How does a small protein cover a surface that is both greasy and highly charged? This site on Rpo11, a subunit of archaeal DNA-directed RNA polymerase, mixes nonpolar side chains with lysines, arginines and glutamates, mostly on helices. A binder has to bury the former without stranding the latter away from water.

The target sequence is: MQVELMEKEGTEMKVKIVGEGHSFTNVLRKKLHEDERIEIASYNIDHPLLSDPVLRVKTSEKKSPKRALIRAAKSLSEEYEEIKMKLEKALEQ

The starting design, an 84-residue minibinder, is: MLLWEIRRPGIRVELVREDGREVVYITFIQGGGEPDVTERYSPAAAARLLESPARTTLRFARIALENIKDPDDEDNADLRALLQ

This is the structural model for those sequences.
């Protein structure tokens, strides 16, 4: 996996996520939309078999889109850990 | 028979009793006009599978922190601490 900044203008950036597809990128997009500071979270894959996703993130004034992206990803990782722990607890019953 | 379920963005996990055994169905919501993918796992295999998305997502965050160069936001000490 590689992550590359393609463009940044003000509080909006485009990030290429090399080696991922719709599954990872769509979940990340949905997670970003949970943050009220996110004005735009969308992605595009020109050729799903040949192209990597390009994620577009725009935050409200004076909020960093890089920081918002990283905080959203950390929170999403914690949600997956929570799901695992809750499944394990359900199996003990 | 459904024993337990949890829904979160992009994923649904269902614990089901089938033929006297516990089975876990994991649905990954694909997006982009693609059909969702539901697969059937033993409980042990499901628990192991769920470690992978957590690690992948955290790895993404760490790579993004280092590889996204933003001259307008150069102080990353708090983000490094967050991702430790």

All structures and binding effects here are computed estimates that experiments would need to confirm. Each step makes substitutions in the template, the best binder so far, and is judged against it.

## Step 1: Asp78

Q: The binder's Asp78, in helix 2, forms salt bridges with target Arg67 and Arg71. Is predicted binding tighter or looser after p.Asp78Glu?

A: Neither, really. Glutamate pairs with the same arginines, suggesting that either length of acid serves. The template stays.

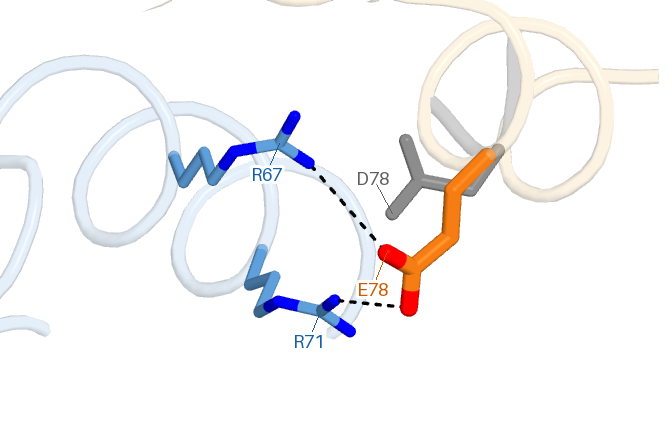
The p.Asp78Glu substitution, with the old side chain gray, the new one orange, and target Arg67 and Arg71 blue. In every panel, a dashed line is a polar contact in that particular model; the text follows the consensus of the predictions, so the two can differ.

## Step 2: Ile29

Q: Ile29, in a binder loop, grazes target Asn26 and Lys30. Would p.Ile29Asp be expected to raise or lower binding?

A: It would likely leave binding unchanged. Aspartate forms a salt bridge with Lys30, but exposed charge pairs compete with water, which may cancel the gain.

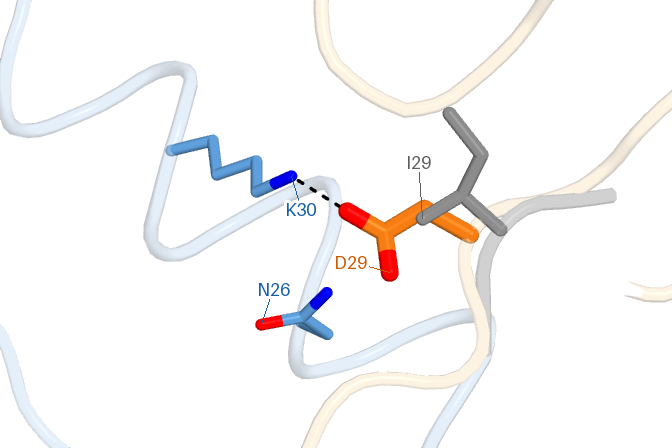
The p.Ile29Asp substitution beside target Asn26 and Lys30.

## Step 3: Arg59

Q: Arg59, in the binder's helix 1, only brushes target Met1. Does p.Arg59Ala give better predicted affinity than the template has?

A: No, about equal. Alanine makes no lasting contact, and although some contacts shuffle elsewhere, the arginine seems dispensable.

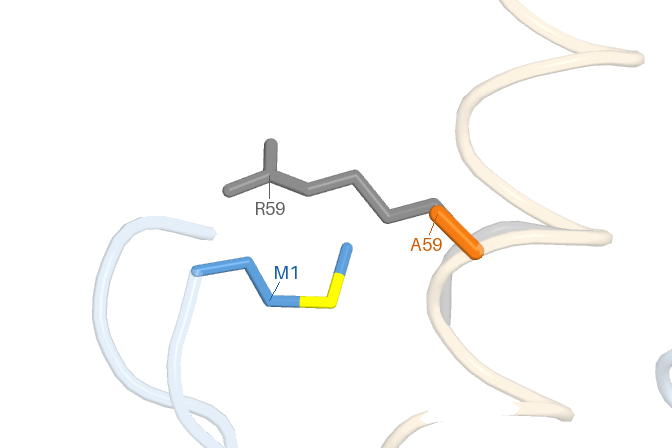
The p.Arg59Ala substitution near target Met1.

## Step 4: Leu49

Q: The binder's Leu49, in helix 1, has no stable contact with the target. Tighter or looser after p.Leu49Arg?

A: Much tighter, by prediction, and this becomes the template. Arginine makes no stable contact in this model either, and the binder's Arg8 loses its salt bridge to target Glu82. The contacts do not explain the gain.

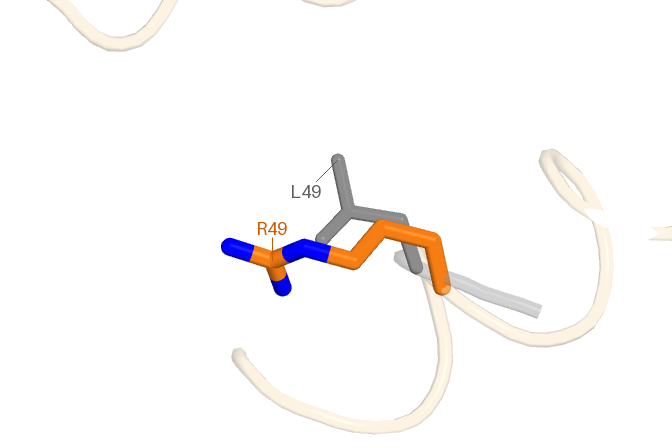
The p.Leu49Arg substitution, with no target residue close enough to draw.

## Step 5: Trp4, Ile68 and Asp70

Q: Trp4, on the binder's first strand, lies against target Lys86, Leu87 and Ala90. In a binder loop, Ile68 nestles among target Val3, Leu5, Met13, Val15 and Lys66, while Asp70 pairs with target Lys8. Would p.Trp4Asp, p.Ile68Glu and p.Asp70Gln be expected to raise or lower binding?

A: Lower it sharply, most likely. The binder shifts: Asp4 keeps only Ala90, Glu68 trades the nonpolar cluster for salt bridges to Lys8 and Lys66, and Gln70 disengages. Lost hydrophobic packing is a plausible cause, though no single substitution can be blamed.

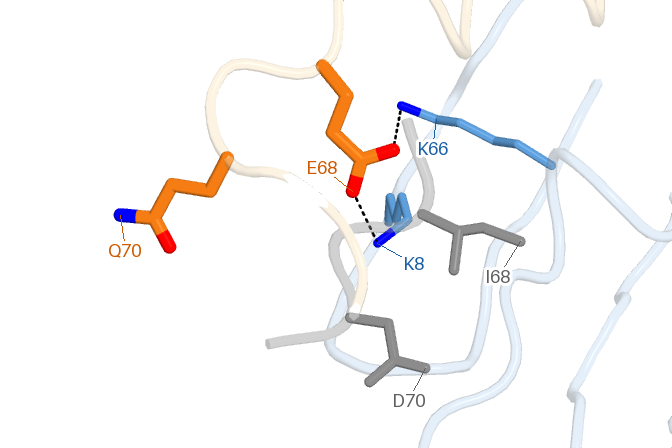
The p.Ile68Glu and p.Asp70Gln substitutions near target Lys8 and Lys66, with the old binder laid onto the new pose.

## Step 6: Ala61, Asp70 and Gln84

Q: The binder's Ala61, in helix 1, skims target Ile70 and Ala73, its Asp70 pairs with target Lys8, and its terminal Gln84 grazes target Lys74. Do p.Ala61Val, p.Asp70Glu and p.Gln84Asp improve predicted affinity?

A: No, it is poorer. Valine meets Ala73 and Lys74, glutamate swaps the salt bridge for a hydrogen bond to target Ser64, and aspartate makes no lasting contact. The binder's Leu83 comes off Ile70 and Lys74, so disturbed packing of helix 2 may contribute.

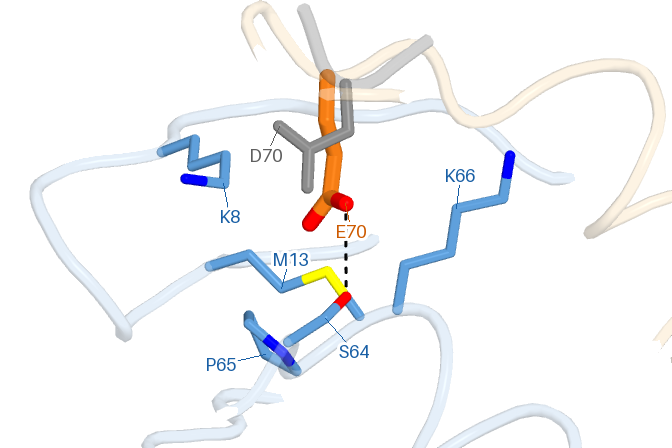
The p.Asp70Glu substitution with target Lys8, Ser64 and Lys66.

## Step 7: Ile68

Q: The binder's Ile68 sits in the target's nonpolar cluster around Val3 and Leu5, and its backbone hydrogen-bonds to target Lys66. Tighter or looser after p.Ile68Gln alone?

A: Far looser, in the prediction. Glutamine only skims target Lys8 and Lys66, and the binder shifts. This isolated change suggests that a nonpolar side chain here anchors the loop.

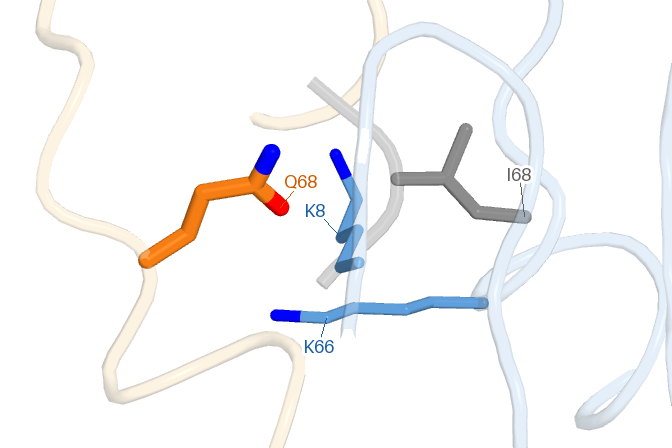
The p.Ile68Gln substitution near target Lys8 and Lys66, with the old binder laid onto the new pose.

## Step 8: Ala46, Arg59 and Ile68

Q: In the binder's helix 1, Ala46 and Arg59 lightly touch target Leu87 and Met1 respectively, while its Ile68 occupies the nonpolar cluster. Would p.Ala46Ile, p.Arg59Leu and p.Ile68Tyr be expected to raise or lower binding?

A: Lower it greatly. Ile46 rests on Leu87 and Leu59 has no stable partner. Tyr68 keeps target Leu5 and Met13 but loses Val3 and Val15, so the ring may fit poorly, though its effect is not isolated.

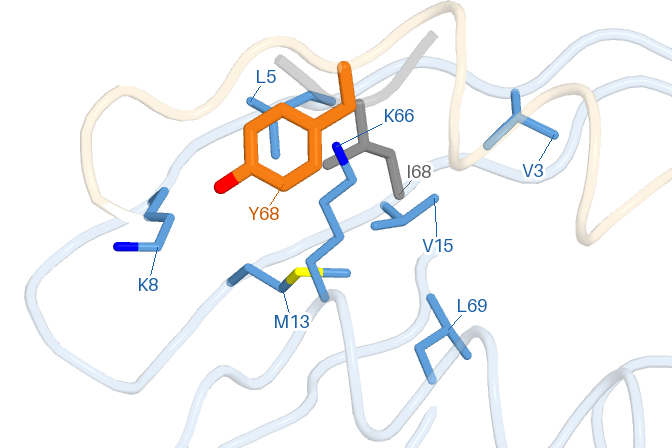
The p.Ile68Tyr substitution among target Val3, Leu5, Lys8, Met13, Val15 and Lys66.

## Step 9: Ala54, Leu58 and Arg59

Q: Along the binder's helix 1, Ala54 touches target Tyr80 and Glu81 and makes a backbone hydrogen bond to Ser77. Binder Leu58 grazes target Lys74 and Ser77, and Arg59 grazes target Met1. Do p.Ala54Tyr, p.Leu58Asp and p.Arg59Tyr give better predicted affinity?

A: No, far poorer. Tyr54 hydrogen-bonds to Glu81 but loses Tyr80 and the backbone bond, Asp58 finds no partner, and Tyr59 lies on target Met1, Gln2 and Val3. The added bulk or charge may disturb how the helix sits.

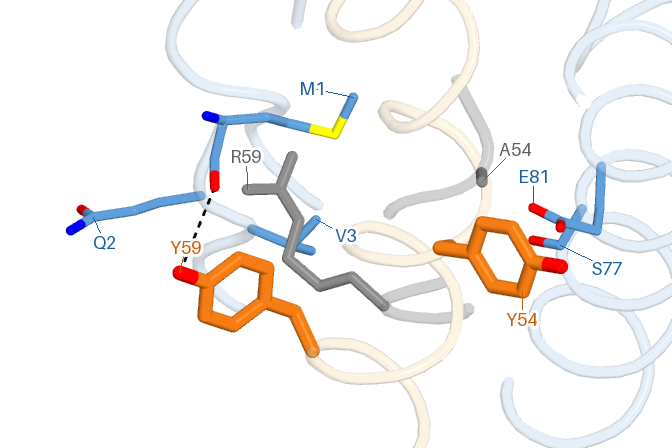
The p.Ala54Tyr and p.Arg59Tyr substitutions with target Met1, Gln2, Val3, Ser77 and Glu81, the old binder laid onto the new pose.

## Step 10: Leu15, Gln30 and Asn76

Q: Leu15, on the binder's second strand, contacts target Leu91. In its loops, Gln30 bonds backbone to backbone with target Ser23, and Asn76 brushes target Lys66 and Arg67. Tighter or looser after p.Leu15Lys, p.Gln30Phe and p.Asn76Ser?

A: Looser, as modelled. Lysine gives up Leu91 for a hydrogen bond to the backbone of target Ala90. Phenylalanine leans on Ser23 and gains a backbone bond to target Asn26, while serine stays peripheral. The lost leucine packing may be part of the cost.

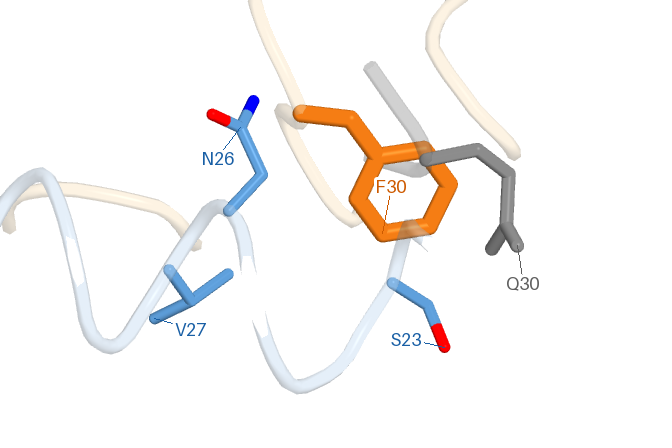
The p.Gln30Phe substitution beside target Ser23, Asn26 and Val27.

## Step 11: Gly31, Asp70 and Asn76

Q: In the binder's loops, Gly31 skims target His22 and Asn26, Asp70 pairs with target Lys8, and Asn76 skims target Lys66 and Arg67. Would p.Gly31His, p.Asp70Gln and p.Asn76Glu be expected to raise or lower binding?

A: Neither, most likely. Histidine hydrogen-bonds to Asn26 and touches target Tyr43, glutamine rests on Lys8 and Lys66 without a salt bridge, and glutamate has no steady partner. Gains and losses may cancel, or each may be small.

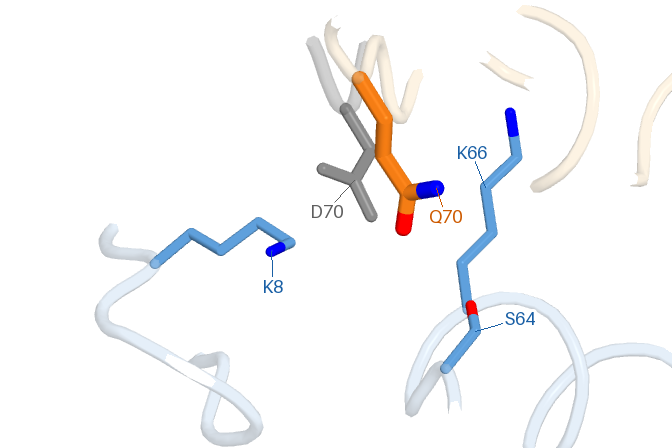
The p.Asp70Gln substitution with target Lys8, Ser64 and Lys66.

## Step 12: Ala54, Phe60 and Asp75

Q: Phe60, in the binder's helix 1, is surrounded by target Met1, Val3, Ile17, Phe24, Leu28, Leu69 and Ala73. Binder Ala54 sits by target Ser77, Tyr80 and Glu81, and loop residue Asp75 makes a backbone bond to target Arg67. Do p.Ala54Leu, p.Phe60Tyr and p.Asp75Ser improve predicted affinity?

A: No, it is much poorer. Tyrosine retains only Met1, leucine meets Phe24, Ser77 and Tyr80, and serine hardly reaches Arg67. The oily pocket probably cannot accommodate a hydroxyl, although the other substitutions may contribute.

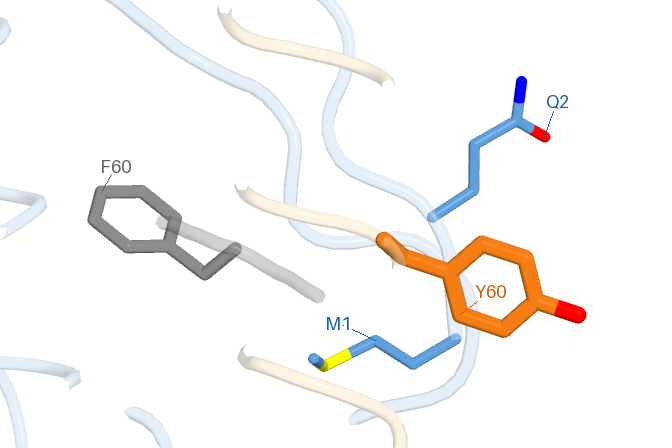
The p.Phe60Tyr substitution near target Met1 and Gln2, with the old binder laid onto the new pose.

## Step 13: Ala54, Thr57 and Asp70

Q: Thr57, in the binder's helix 1, contacts target Phe24, Ala73, Leu76 and Ser77. Binder Ala54 adjoins target Ser77, Tyr80 and Glu81, and Asp70 pairs with target Lys8. Tighter or looser after p.Ala54Ser, p.Thr57Tyr and p.Asp70Tyr?

A: Neither, by prediction. Ser54 adds hydrogen bonding to Ser77, and Tyr57 reaches target Val27 and Tyr80 while bonding to the Phe24 backbone. Tyr70 touches Lys8 without a salt bridge. The cost of burying polar groups may offset the added contacts.

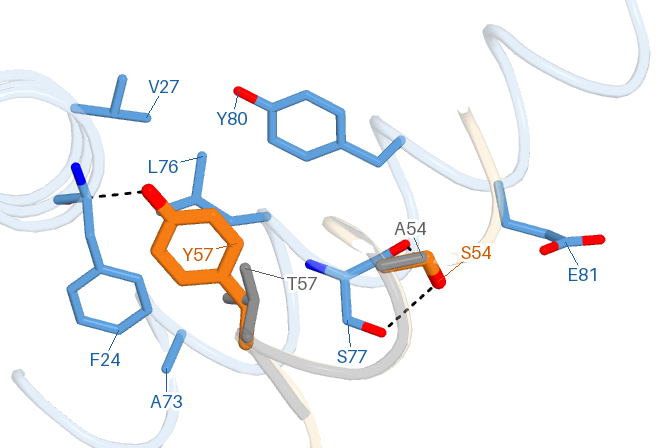
The p.Thr57Tyr and p.Ala54Ser substitutions with target Phe24, Val27, Ser77 and Tyr80.

## Step 14: Arg8, Pro53 and Thr57

Q: Arg8, on the binder's first strand, touches target Ile83 near the like-charged Lys86. In helix 1, binder Pro53 meets target Tyr80, and Thr57 meets target Phe24, Ala73, Leu76 and Ser77. Would p.Arg8Tyr, p.Pro53Leu and p.Thr57Leu be expected to raise or lower binding?

A: Raise it, most likely, and all three enter the template. Tyr8 lies on target Glu79 and Ile83 and hydrogen-bonds to Glu82. Leu53 keeps Tyr80, which Leu57 now also reaches. Less charge repulsion, a steadier helix without proline and better nonpolar packing could each help, but their shares cannot be separated.

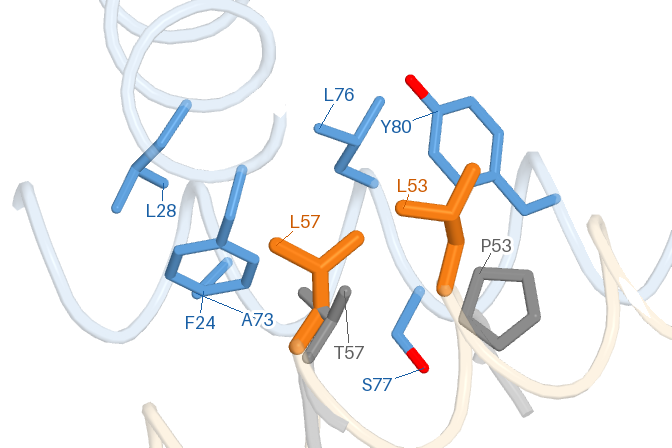
The p.Thr57Leu and p.Pro53Leu substitutions with target Phe24, Leu76, Ser77 and Tyr80.

## Step 15: Leu57

Q: The binder's Leu57 rests against target Phe24, Leu76, Ser77 and Tyr80. Does p.Leu57Met give better predicted affinity?

A: No, about equal, so leucine stays. Methionine also reaches target Val27, Leu28 and Ala73, but ordering its flexible side chain may cost what that packing earns.

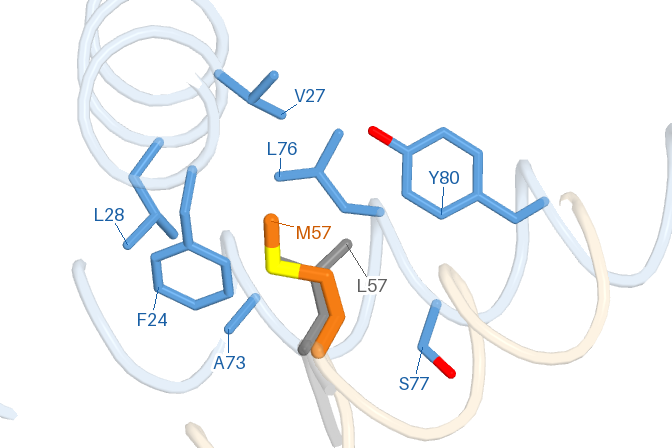
The p.Leu57Met substitution among target Phe24, Val27, Leu28, Ala73 and Tyr80.

## Step 16: Ile11, Ile63 and Asp75

Q: The binder's Ile11, on strand 2, contacts target Tyr80 and Ile83. Its Ile63, in helix 1, contacts target Met1 and Val3, and its Asp75 now just grazes target Arg67. Tighter or looser after p.Ile11Phe, p.Ile63Leu and p.Asp75Leu?

A: Looser, as computed. Phe11 adds target Val27, Leu63 keeps the same partners, and Leu75 meets target Ser64 and Arg67. However, binder Tyr8 and Gln30 lose their hydrogen bonds to target Glu82 and Asn26, which may outweigh the extra packing.

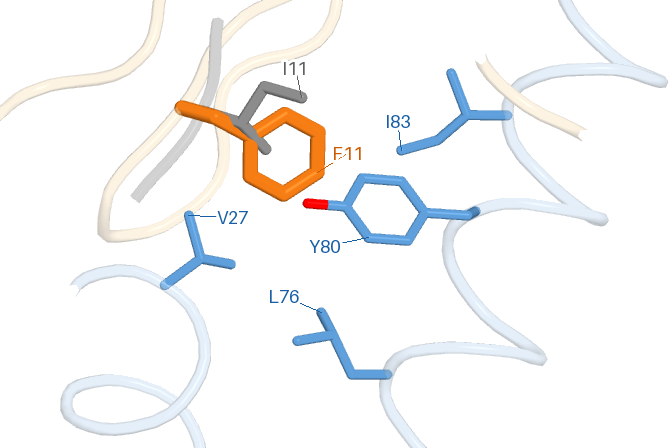
The p.Ile11Phe substitution with target Val27, Leu76, Tyr80 and Ile83, the old binder laid onto the new pose.

## What the predictions favor

The best design is the template from step 14, carrying p.Arg8Tyr, p.Leu49Arg, p.Pro53Leu and p.Thr57Leu. It is predicted to bind far better than the start, with a confidently modelled interface.

Its sequence is: MLLWEIRYPGIRVELVREDGREVVYITFIQGGGEPDVTERYSPAAAARRLESLARTLLRFARIALENIKDPDDEDNADLRALLQ

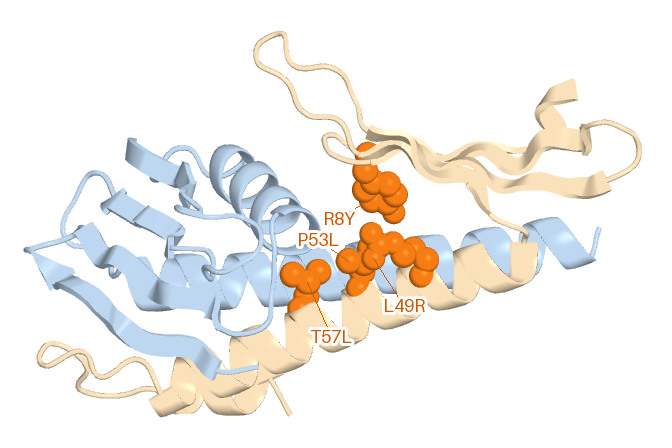
The final complex, with the target pale blue, the binder pale orange, and side chains that differ from the start as orange spheres.

The predictions favor well-fitted nonpolar anchors: binder Phe60 in the pocket around target Phe24 and Leu28, and binder Ile68 against target Val3, Leu5 and Val15. Leucine or methionine serves at binder position 57, in the company of Leu53 and Tyr8. The binder's strands cover the target helix from Tyr80 to Leu91 with hydrophobic side chains, including Trp4, Ile11 and Leu15. Arginine is strongly favored over leucine at binder position 49. It hydrogen-bonds to target Ser23 in the final model, but its benefit appears before that contact does.

Binder acids at 70, 72, 73 and 78 meet the target's lysines and arginines, though Asp70 looks replaceable and glutamate serves at 78. The predictions argue against a polar side chain at 68 and, with less certainty because the substitutions come in groups, against tyrosine at 60 or 68, bulk at 54 and charge at 4 or 15. Extra contacts alone do not reliably improve predicted binding.